Side-chain replacements in a minibinder against Salmonella SapB

The target sequence, from the peptide transport system permease protein SapB of Salmonella enterica I: MGYKASAMGKWSTAIGSYSQSTGDSSLALGVKSVSAGDRAIAMGASSSASGSYSMAMGVYANSSGAKSVALGYKSVASGATSSALGYQATASGDDSAAFGNGAKAIGTNSVALGSGSVAQEDNSVAVGNSTTQRQITYVAKGDIAPLRGRHRHLQ

The starting binder, a 76-residue minibinder: SRFERLYRVSEALYNATTDPNEREFYAFAMEMYSLAMEYLEGVKTEEDREEVLRRMMASNARFEEFIERVNREREQ

Modelled complex:
Amino acid sequence: MGYKASAMGKWSTAIGSYSQSTGDSSLALGVKSVSAGDRAIAMGASSSASGSYSMAMGVYANSSGAKSVALGYKSVASGATSSALGYQATASGDDSAAFGNGAKAIGTNSVALGSGSVAQEDNSVAVGNSTTQRQITYVAKGDIAPLRGRHRHLQ
Amino acid sequence: SRFERLYRVSEALYNATTDPNEREFYAFAMEMYSLAMEYLEGVKTEEDREEVLRRMMASNARFEEFIERVNREREQ
Repeated sequence: MGYKASAMGKWSTAIGSYSQSTGDSSLALGVKSVSAGDRAIAMGASSSASGSYSMAMGVYANSSGAKSVALGYKSVASGATSSALGYQATASGDDSAAFGNGAKAIGTNSVALGSGSVAQEDNSVAVGNSTTQRQITYVAKGDIAPLRGRHRHLQ
Repeated sequence: SRFERLYRVSEALYNATTDPNEREFYAFAMEMYSLAMEYLEGVKTEEDREEVLRRMMASNARFEEFIERVNREREQ
């Protein structure tokens, strides 16, 4: 569907000029979009979803990690099971999540939450960066429970 | 499912932000995760698949128009 669209994977779909869908059961939708991962979805001009079960949505969005999701203009999700949501958001750590315009989740199992937030360290949540800090409000106290790795307070 | 969790995160971000462009972006995110769930999990026939694809094409066209508008604003 579209000039020079190419659907080469089994049960793949390529829609849009110069789109390519080479993964099995993959979907490439948009001019020059590429869906190379099995069951991958690339939507948007020049988007690329090369990880298996990955999803890239937005112009120049790129999801190369397995099961990763990149949503937004020039967003990048390269970590396995990573999620980058926002204009130019980046999630490079495995199991990481970047939510917000320009948010960057670099550490493994990290979360960058809010525009411009940078989560550099593994197993961390960042709600800002070195020049933009945020408060976390309205956090309820947790129930008291036996110690088995449970944390009862946030700071 | 993973897409359901991402939908809920997008909904929370939509409700927490006051910037009109960010709200519109998260509304598209919710729509796109919903359509992805239907495409990957919900279709039972080729006819259903074609219907979901038509909705995805329409949603993608609106999203690309939105992104182009935001990019023009940011270049000014």

The site is a run of strands bearing mostly hydrophobic side chains, including the target's L27, I41, M43, M55, M57, V69, L71, L85 and F99. Adjoining loops offer backbone groups and residues such as Y73, Y87 and N101. The binder lays three helices against this surface. All structures and changes in binding here are computed predictions, with no measurement to confirm them.

Each mutant is built on, and compared with, the template, meaning the best design so far. Replacements always refer to binder residues.

The first mutant combines L13I, E22V and R74E. In the starting design, L13 on helix 1 rests against the target's F99, E22 on helix 2 grazes its N101 and S115, and R74 on helix 3 lies against its Y87. Would these replacements tighten or loosen the grip on the target?

Loosen it, by prediction. The mutant has no reliable modelled pose, so its contacts are unknown. Branching close to the backbone at 13 and 22 may strain the helices, or glutamate may suit Y87 less well than arginine does. The template stays.

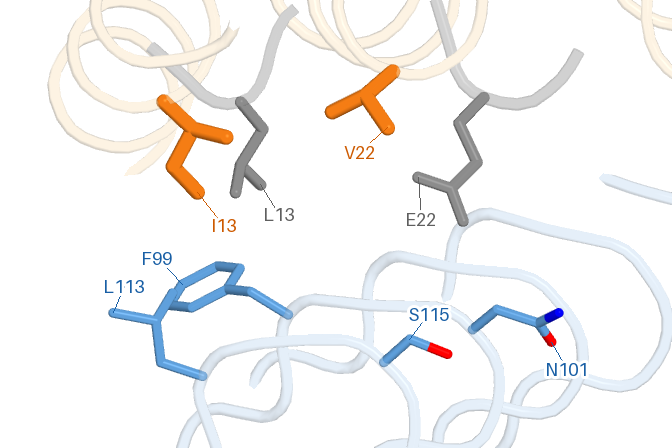
L13I and E22V near the target's F99, N101, L113 and S115, with old side chains in gray, new ones in orange and target residues in blue. The close-ups each come from a single predicted structure, whose polar contacts are dashed; the description keeps to bonds found in a majority of the models.

The binder's L6 touches the target's V69, L13 touches its F99, and R49 on helix 3 hydrogen-bonds to its T13 and the backbone of its W11. What are L6K, L13Y and R49F together likely to do to binding?

Likely diminish it greatly. Again the placement is too uncertain to read. Lysine brings charge to a nonpolar contact, tyrosine adds bulk, and phenylalanine cannot make arginine's hydrogen bonds. Any of these could contribute, and none is kept.

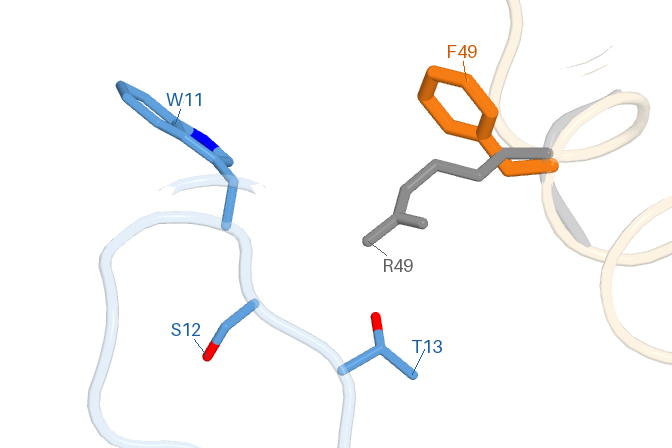
R49F, laid onto the earlier design's pose, beside the target's W11, S12 and T13.

Near the start of helix 1, R2 hydrogen-bonds to the backbone of the target's K67. How would you rate R2Q as a modification to binding?

Neutral, most likely. Glutamine bonds to the backbone of the target's Y53 instead. One loop contact seems to substitute for another, with no evident need for a positive charge. The template keeps R2.

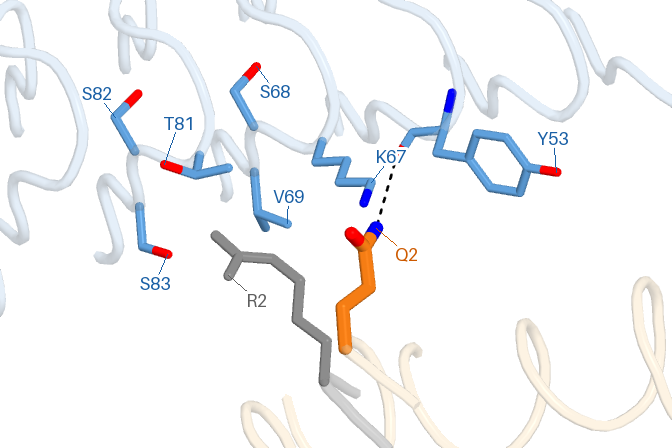
R2Q with the target's Y53, K67, S68 and V69.

The binder's V9 meets the target's F99, Y26 brushes its L85 and G100, and F63 on helix 3 covers its G58 and L71. How does a mutant with V9E, Y26F and F63L look for binding?

Poor; predicted binding deteriorates, and no trustworthy pose emerges. A carboxylate beside F99 could be costly, as could the smaller side chain at 63, but neither can be separated from the loss of the hydroxyl at 26. The mutant is dropped.

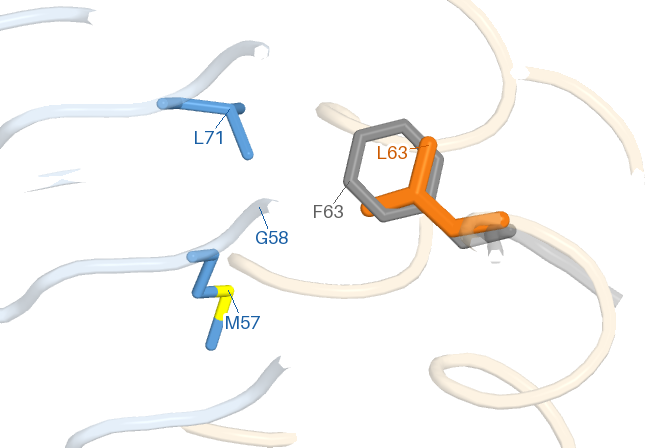
F63L, laid onto the earlier design's pose, with the target's M57, G58 and L71.

Now take R2Q, L6P and F63L. R2 bonds to the target's K67 backbone, L6 sits on its V69, and F63 on its G58 and L71. Would this set strengthen or weaken the hold?

Weaken it, according to the prediction, which leaves the binder's position unresolved. R2Q is neutral alone, so suspicion falls on the other two. Proline lacks the backbone NH that a helix needs, and leucine covers less surface than phenylalanine. The starting design remains the template.

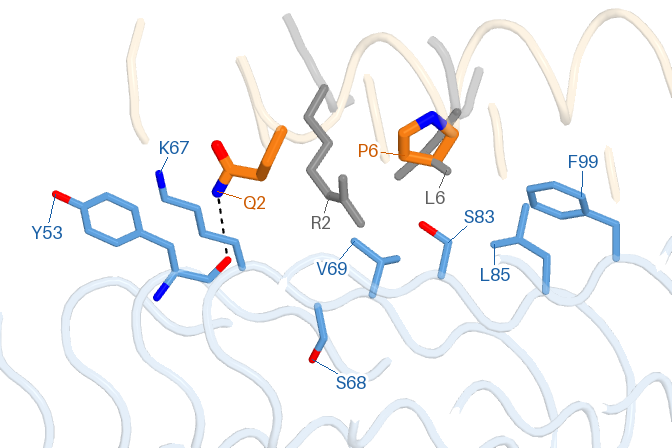
R2Q and L6P near the target's Y53, K67, V69 and L85.

Along helix 2, M32 contacts the target's M57, Y33 lies among its M55, V69, L71 and L85, and Y39 contacts its L27. What are M32A, Y33F and Y39F likely to do to binding?

Likely enhance it greatly. All three positions keep their partners, while the binder's A36 gains contact with the target's M55, L53 with its T13, and F63 with its M57. Removing hydroxyls and trimming a long side chain plausibly lets the helices settle closer to the hydrophobic strands, though this mutant cannot apportion the credit. It becomes the template, with all three replacements.

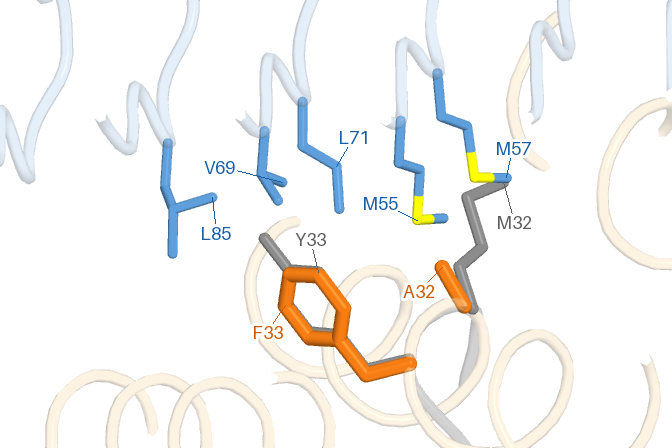
Y33F and M32A against the target's M55, M57, V69, L71 and L85.

In this template, I67 on helix 3 touches the target's loop residues G58, V59 and Y73. How does I67T rate as a change to binding?

Beneficial, most likely. Threonine retains only Y73, but farther along the helix N71 now packs against the target's Y87 and R74 hydrogen-bonds to its N101. A smaller, more polar residue may let the end of the helix approach these loops. T67 joins the template.

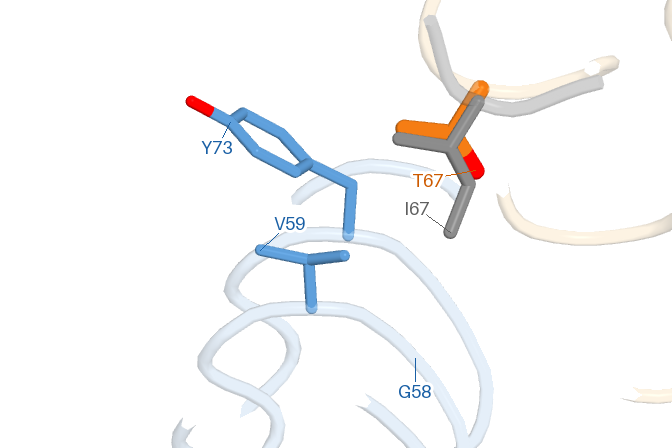
I67T beside the target's G58, V59 and Y73.

The binder's own M57, on helix 3, lies against the target's I15 and L29. How does M57R look for binding?

Unremarkable, with predicted binding about unchanged. Arginine touches the same residues, presumably using its hydrocarbon stem while its charged tip reaches water. Methionine stays.

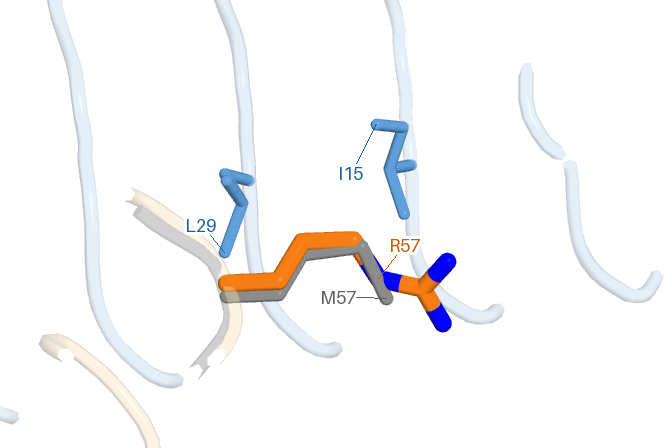
The binder's M57R with the target's I15 and L29.

Y7, on helix 1 of the binder, has no lasting contact with the target. Would Y7R tighten or loosen the grip?

Neither, likely. Arginine makes no persistent contact either, which suggests that this position lies outside the interface. The template is unchanged.

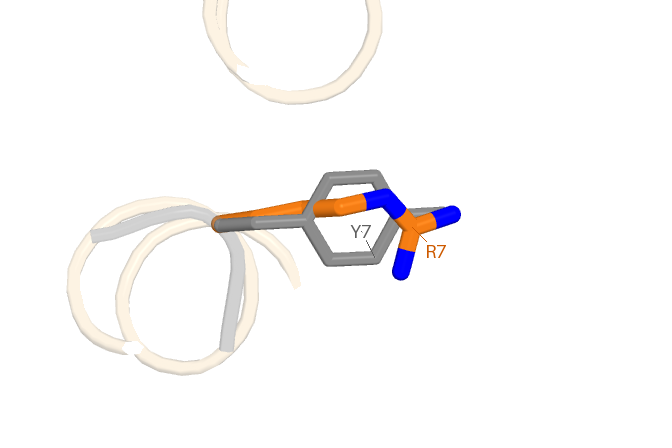
Y7R, with no target residue close enough to be drawn.

The binder's A29, on helix 2, sets its methyl group against the target's L71. What is A29K likely to do to binding?

Likely diminish it sharply. The mutant cannot be placed on the target with confidence. A long, charged side chain probably finds neither room nor water where the helix passes over L71. Alanine is retained.

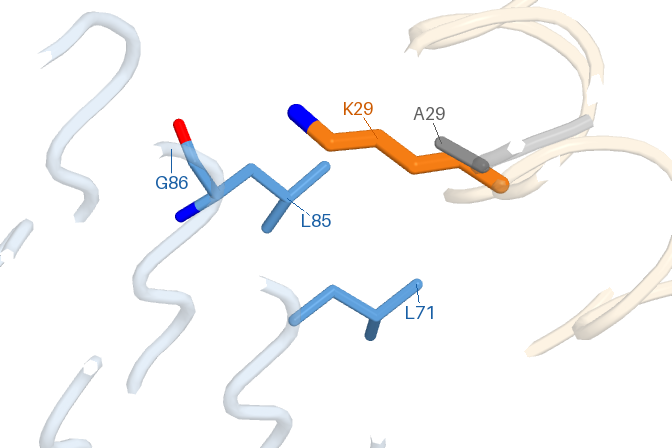
A29K near the target's L71, L85 and G86.

In the template, R2 bonds to the target's Y53 backbone and touches its K67. F63 spans the target's M57, G58, L71 and G72, while R74 lies on its Y87 and bonds to its N101. How would you rate R2E, F63L and R74E together?

Very harmful to binding, most likely. Neither glutamate holds a steady contact, L63 reaches only the target's M57, and the binder's N71 leaves Y87. Helix 3 seems to lose both its broad aromatic contact and its hold on the loops, although the share of each replacement is unknown. None is adopted.

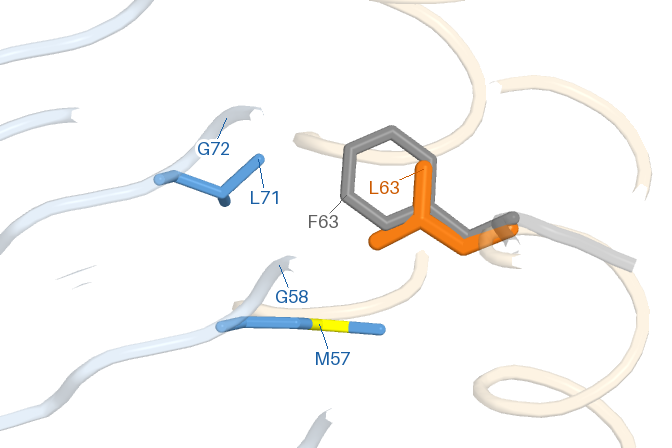
F63L with the target's M57, G58, L71 and G72.

The binder's S10 just reaches the target's L85, A29 meets its L71, and the binder's M57 rests on its I15 and L29. How does the combination of S10D, A29I and M57K look for binding?

Very poor; predicted binding falls steeply. D10 has no stable partner, I29 still touches L71, and K57 keeps only L29. R2 picks up a bond to the target's K67 backbone, but F63 loses L71, and the binder's V70 and N71 both lose Y87. Extra bulk at 29 may prop the binder away from the surface, though the new charges could also matter. The template stands.

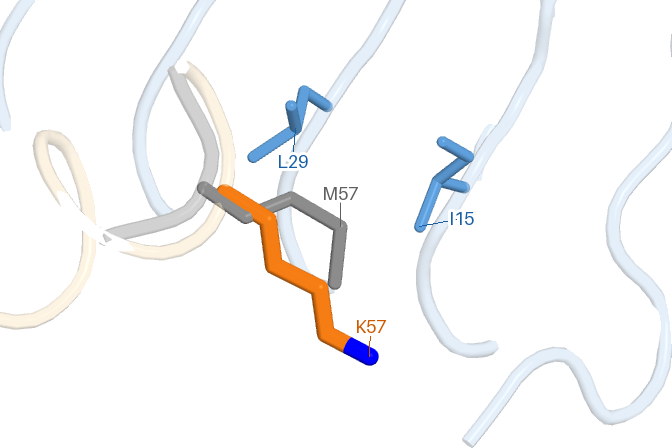
The binder's M57K with the target's I15 and L29.

The binder's F33 nestles among the target's M55, V69, L71 and L85. Would F33Y, which restores the starting residue, tighten or loosen the grip?

Loosen it, in the prediction. Tyrosine keeps the same neighbors. L40 gains contact with the target's R39 and R49 bonds to its W11 backbone, but N71 no longer packs on Y87 and R74 loses its bond to N101. The hydroxyl probably sits badly in this nonpolar patch and shifts the binder. This suggests that Y33F supplies part of the earlier gain, and F33 stays.

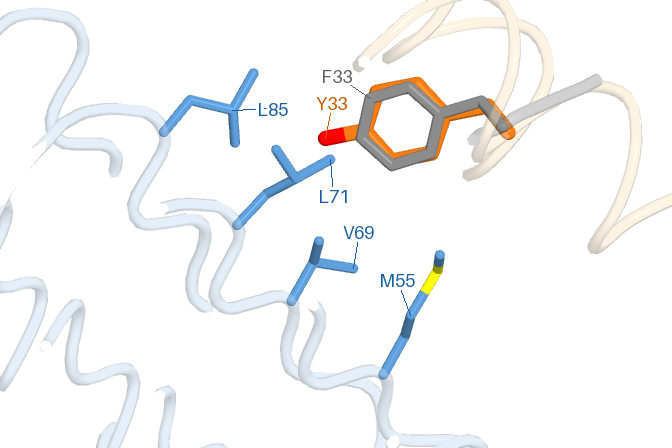
F33Y among the target's M55, V69, L71 and L85.

The binder's F3 touches the target's M55, and F25 spreads over its L71, G72, L85 and G86. E64 touches the target's V59 and bonds to its A45 backbone. What should F3L, F25D and E64V do to binding?

Likely diminish it severely. L3 keeps M55, but D25 only skims the target's Y87 and N101, and V64 only skims A45 and V59. R2 moves to hydrogen bonds with the target's K67, S82 and S83, and F33 loses M55. Exchanging a broad ring for a short carboxylate is a plausible cause, as is the lost bond at 64. The mutant is set aside.

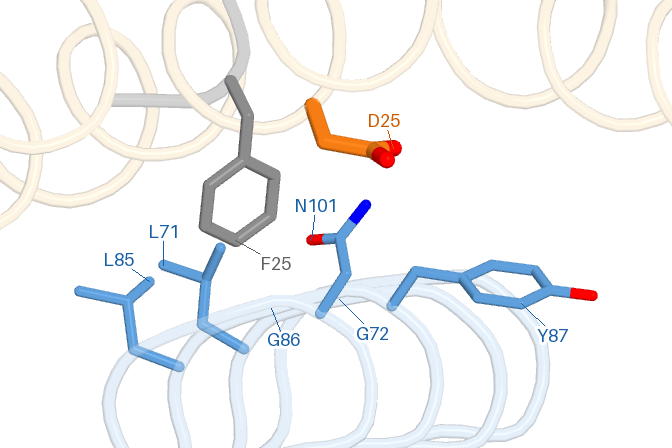
F25D with the target's L71, G72, L85, G86, Y87 and N101.

A36, on helix 2 of the binder, touches the target's M55. How would you rate A36L as a modification to binding?

Harmful, most likely. Leucine reaches the target's I41 and M43 instead, and the binder's R2 and F3 find new partners. Meanwhile A32 loses the target's M57 and F33 loses its M55. The larger side chain appears to wedge helix 2 out of its close fit, despite being hydrophobic. A36 remains.

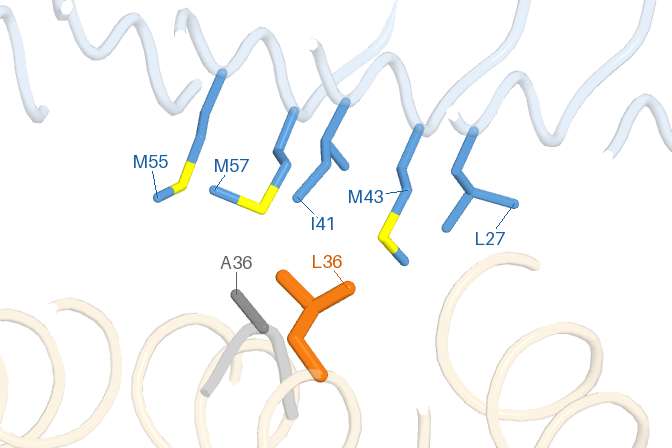
A36L near the target's L27, I41, M43, M55 and M57.

The binder's R2 bonds to the target's Y53 backbone and leans on its K67. How does R2T look for binding?

Unremarkable; predicted binding is much the same. Threonine gives up both contacts and merely grazes the target's V69. Taken with R2Q, this implies that the contacts at position 2 contribute little. The template keeps arginine.

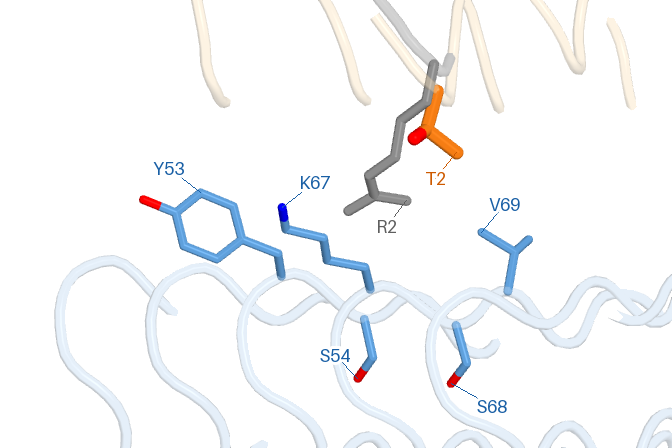
R2T near the target's Y53, K67, S68 and V69.

Consider F33W, L40Y and F63Q. F33 contacts the target's M55, V69, L71 and L85, L40 its I41, and F63 its M57, G58, L71 and G72. Would this mutant hold the target more tightly or more loosely?

Far more loosely, the prediction says. W33 adds the target's M57 to its partners, and Y40 keeps I41, touches R39 and bonds to the R39 and A40 backbone. However, Q63 hardly reaches the surface, and the binder's L6 loses V69. The larger rings may crowd the interface, or the added contacts may fail to repay the loss of F63. The replacements are not kept.

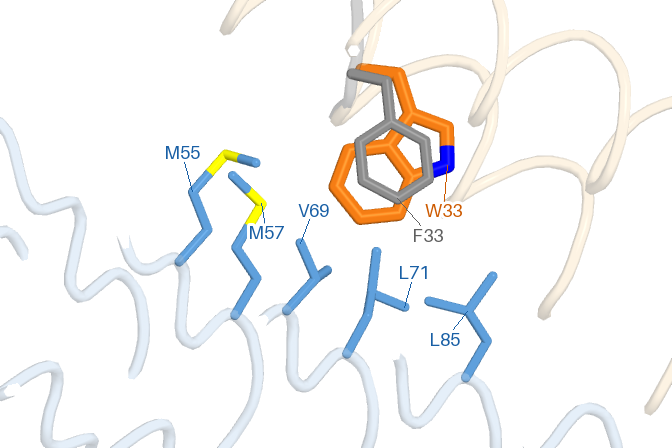
F33W among the target's M55, M57, V69, L71 and L85.

F33 lies among the target's M55, V69, L71 and L85, and the binder's M57 meets its I15 and L29. N71 touches the target's Y73 and Y87 and hydrogen-bonds to Y87. What are F33V, M57V and N71M likely to do to binding?

Likely diminish it. V33 scarcely reaches L71, V57 keeps only L29, and M71 keeps only Y73. F63 also loses the target's M57 and G72, and R74 loses its bond to N101. The valines seem too short to fill their places, and methionine cannot replace asparagine's hydrogen bond, so the cost may be shared. The template is unchanged.

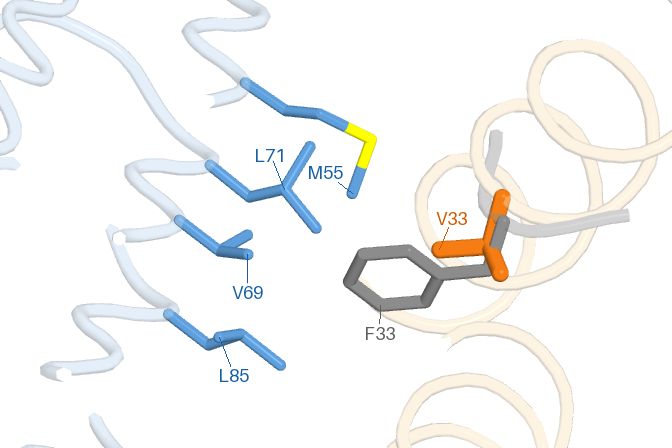
F33V with the target's M55, V69, L71 and L85.

The best design overall carries M32A, Y33F, Y39F and I67T. It has a confidently modelled interface and is predicted to bind far better than the starting design.

Its sequence is: SRFERLYRVSEALYNATTDPNEREFYAFAMEAFSLAMEFLEGVKTEEDREEVLRRMMASNARFEEFTERVNREREQ

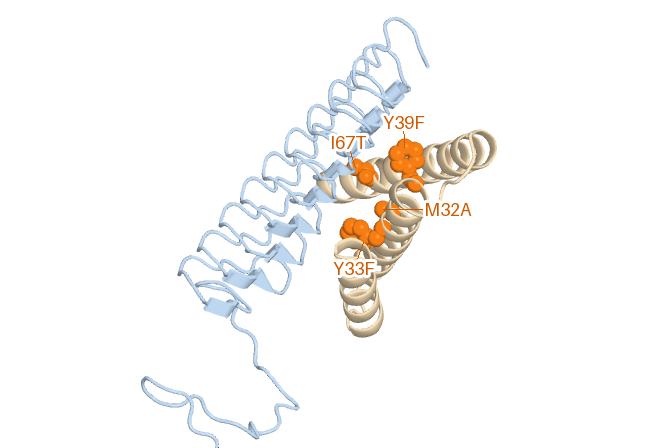
The final complex, with the target in pale blue, the binder in pale orange and the side chains that differ from the start as orange spheres.

For this target, the predictions favor a close, nonpolar fit along helix 2. Position 33 does better with phenylalanine than tyrosine against the target's M55, V69, L71 and L85. Alanines suit 29 and 36, where the helix seems to leave little room. A32 and F39 belong to the favored design, though neither is tested alone.

Phenylalanines at 25 and 63 cover the target's L71 and nearby glycines. Every mutant that replaces either is predicted to bind worse, but always with other replacements present. The same caution applies to L6, V9 and L13, the nonpolar residues facing the target's V69 and F99.

Toward the end of helix 3, the predictions favor threonine over isoleucine at 67, with N71 and R74 available to hydrogen-bond to the target's Y87 and N101. Positions 2 and 7 tolerate the single replacements tried, and 57 accepts a long side chain, either methionine or arginine. The clearest things to avoid are lysine at 29, added bulk at 36 and a hydroxyl on the ring at 33.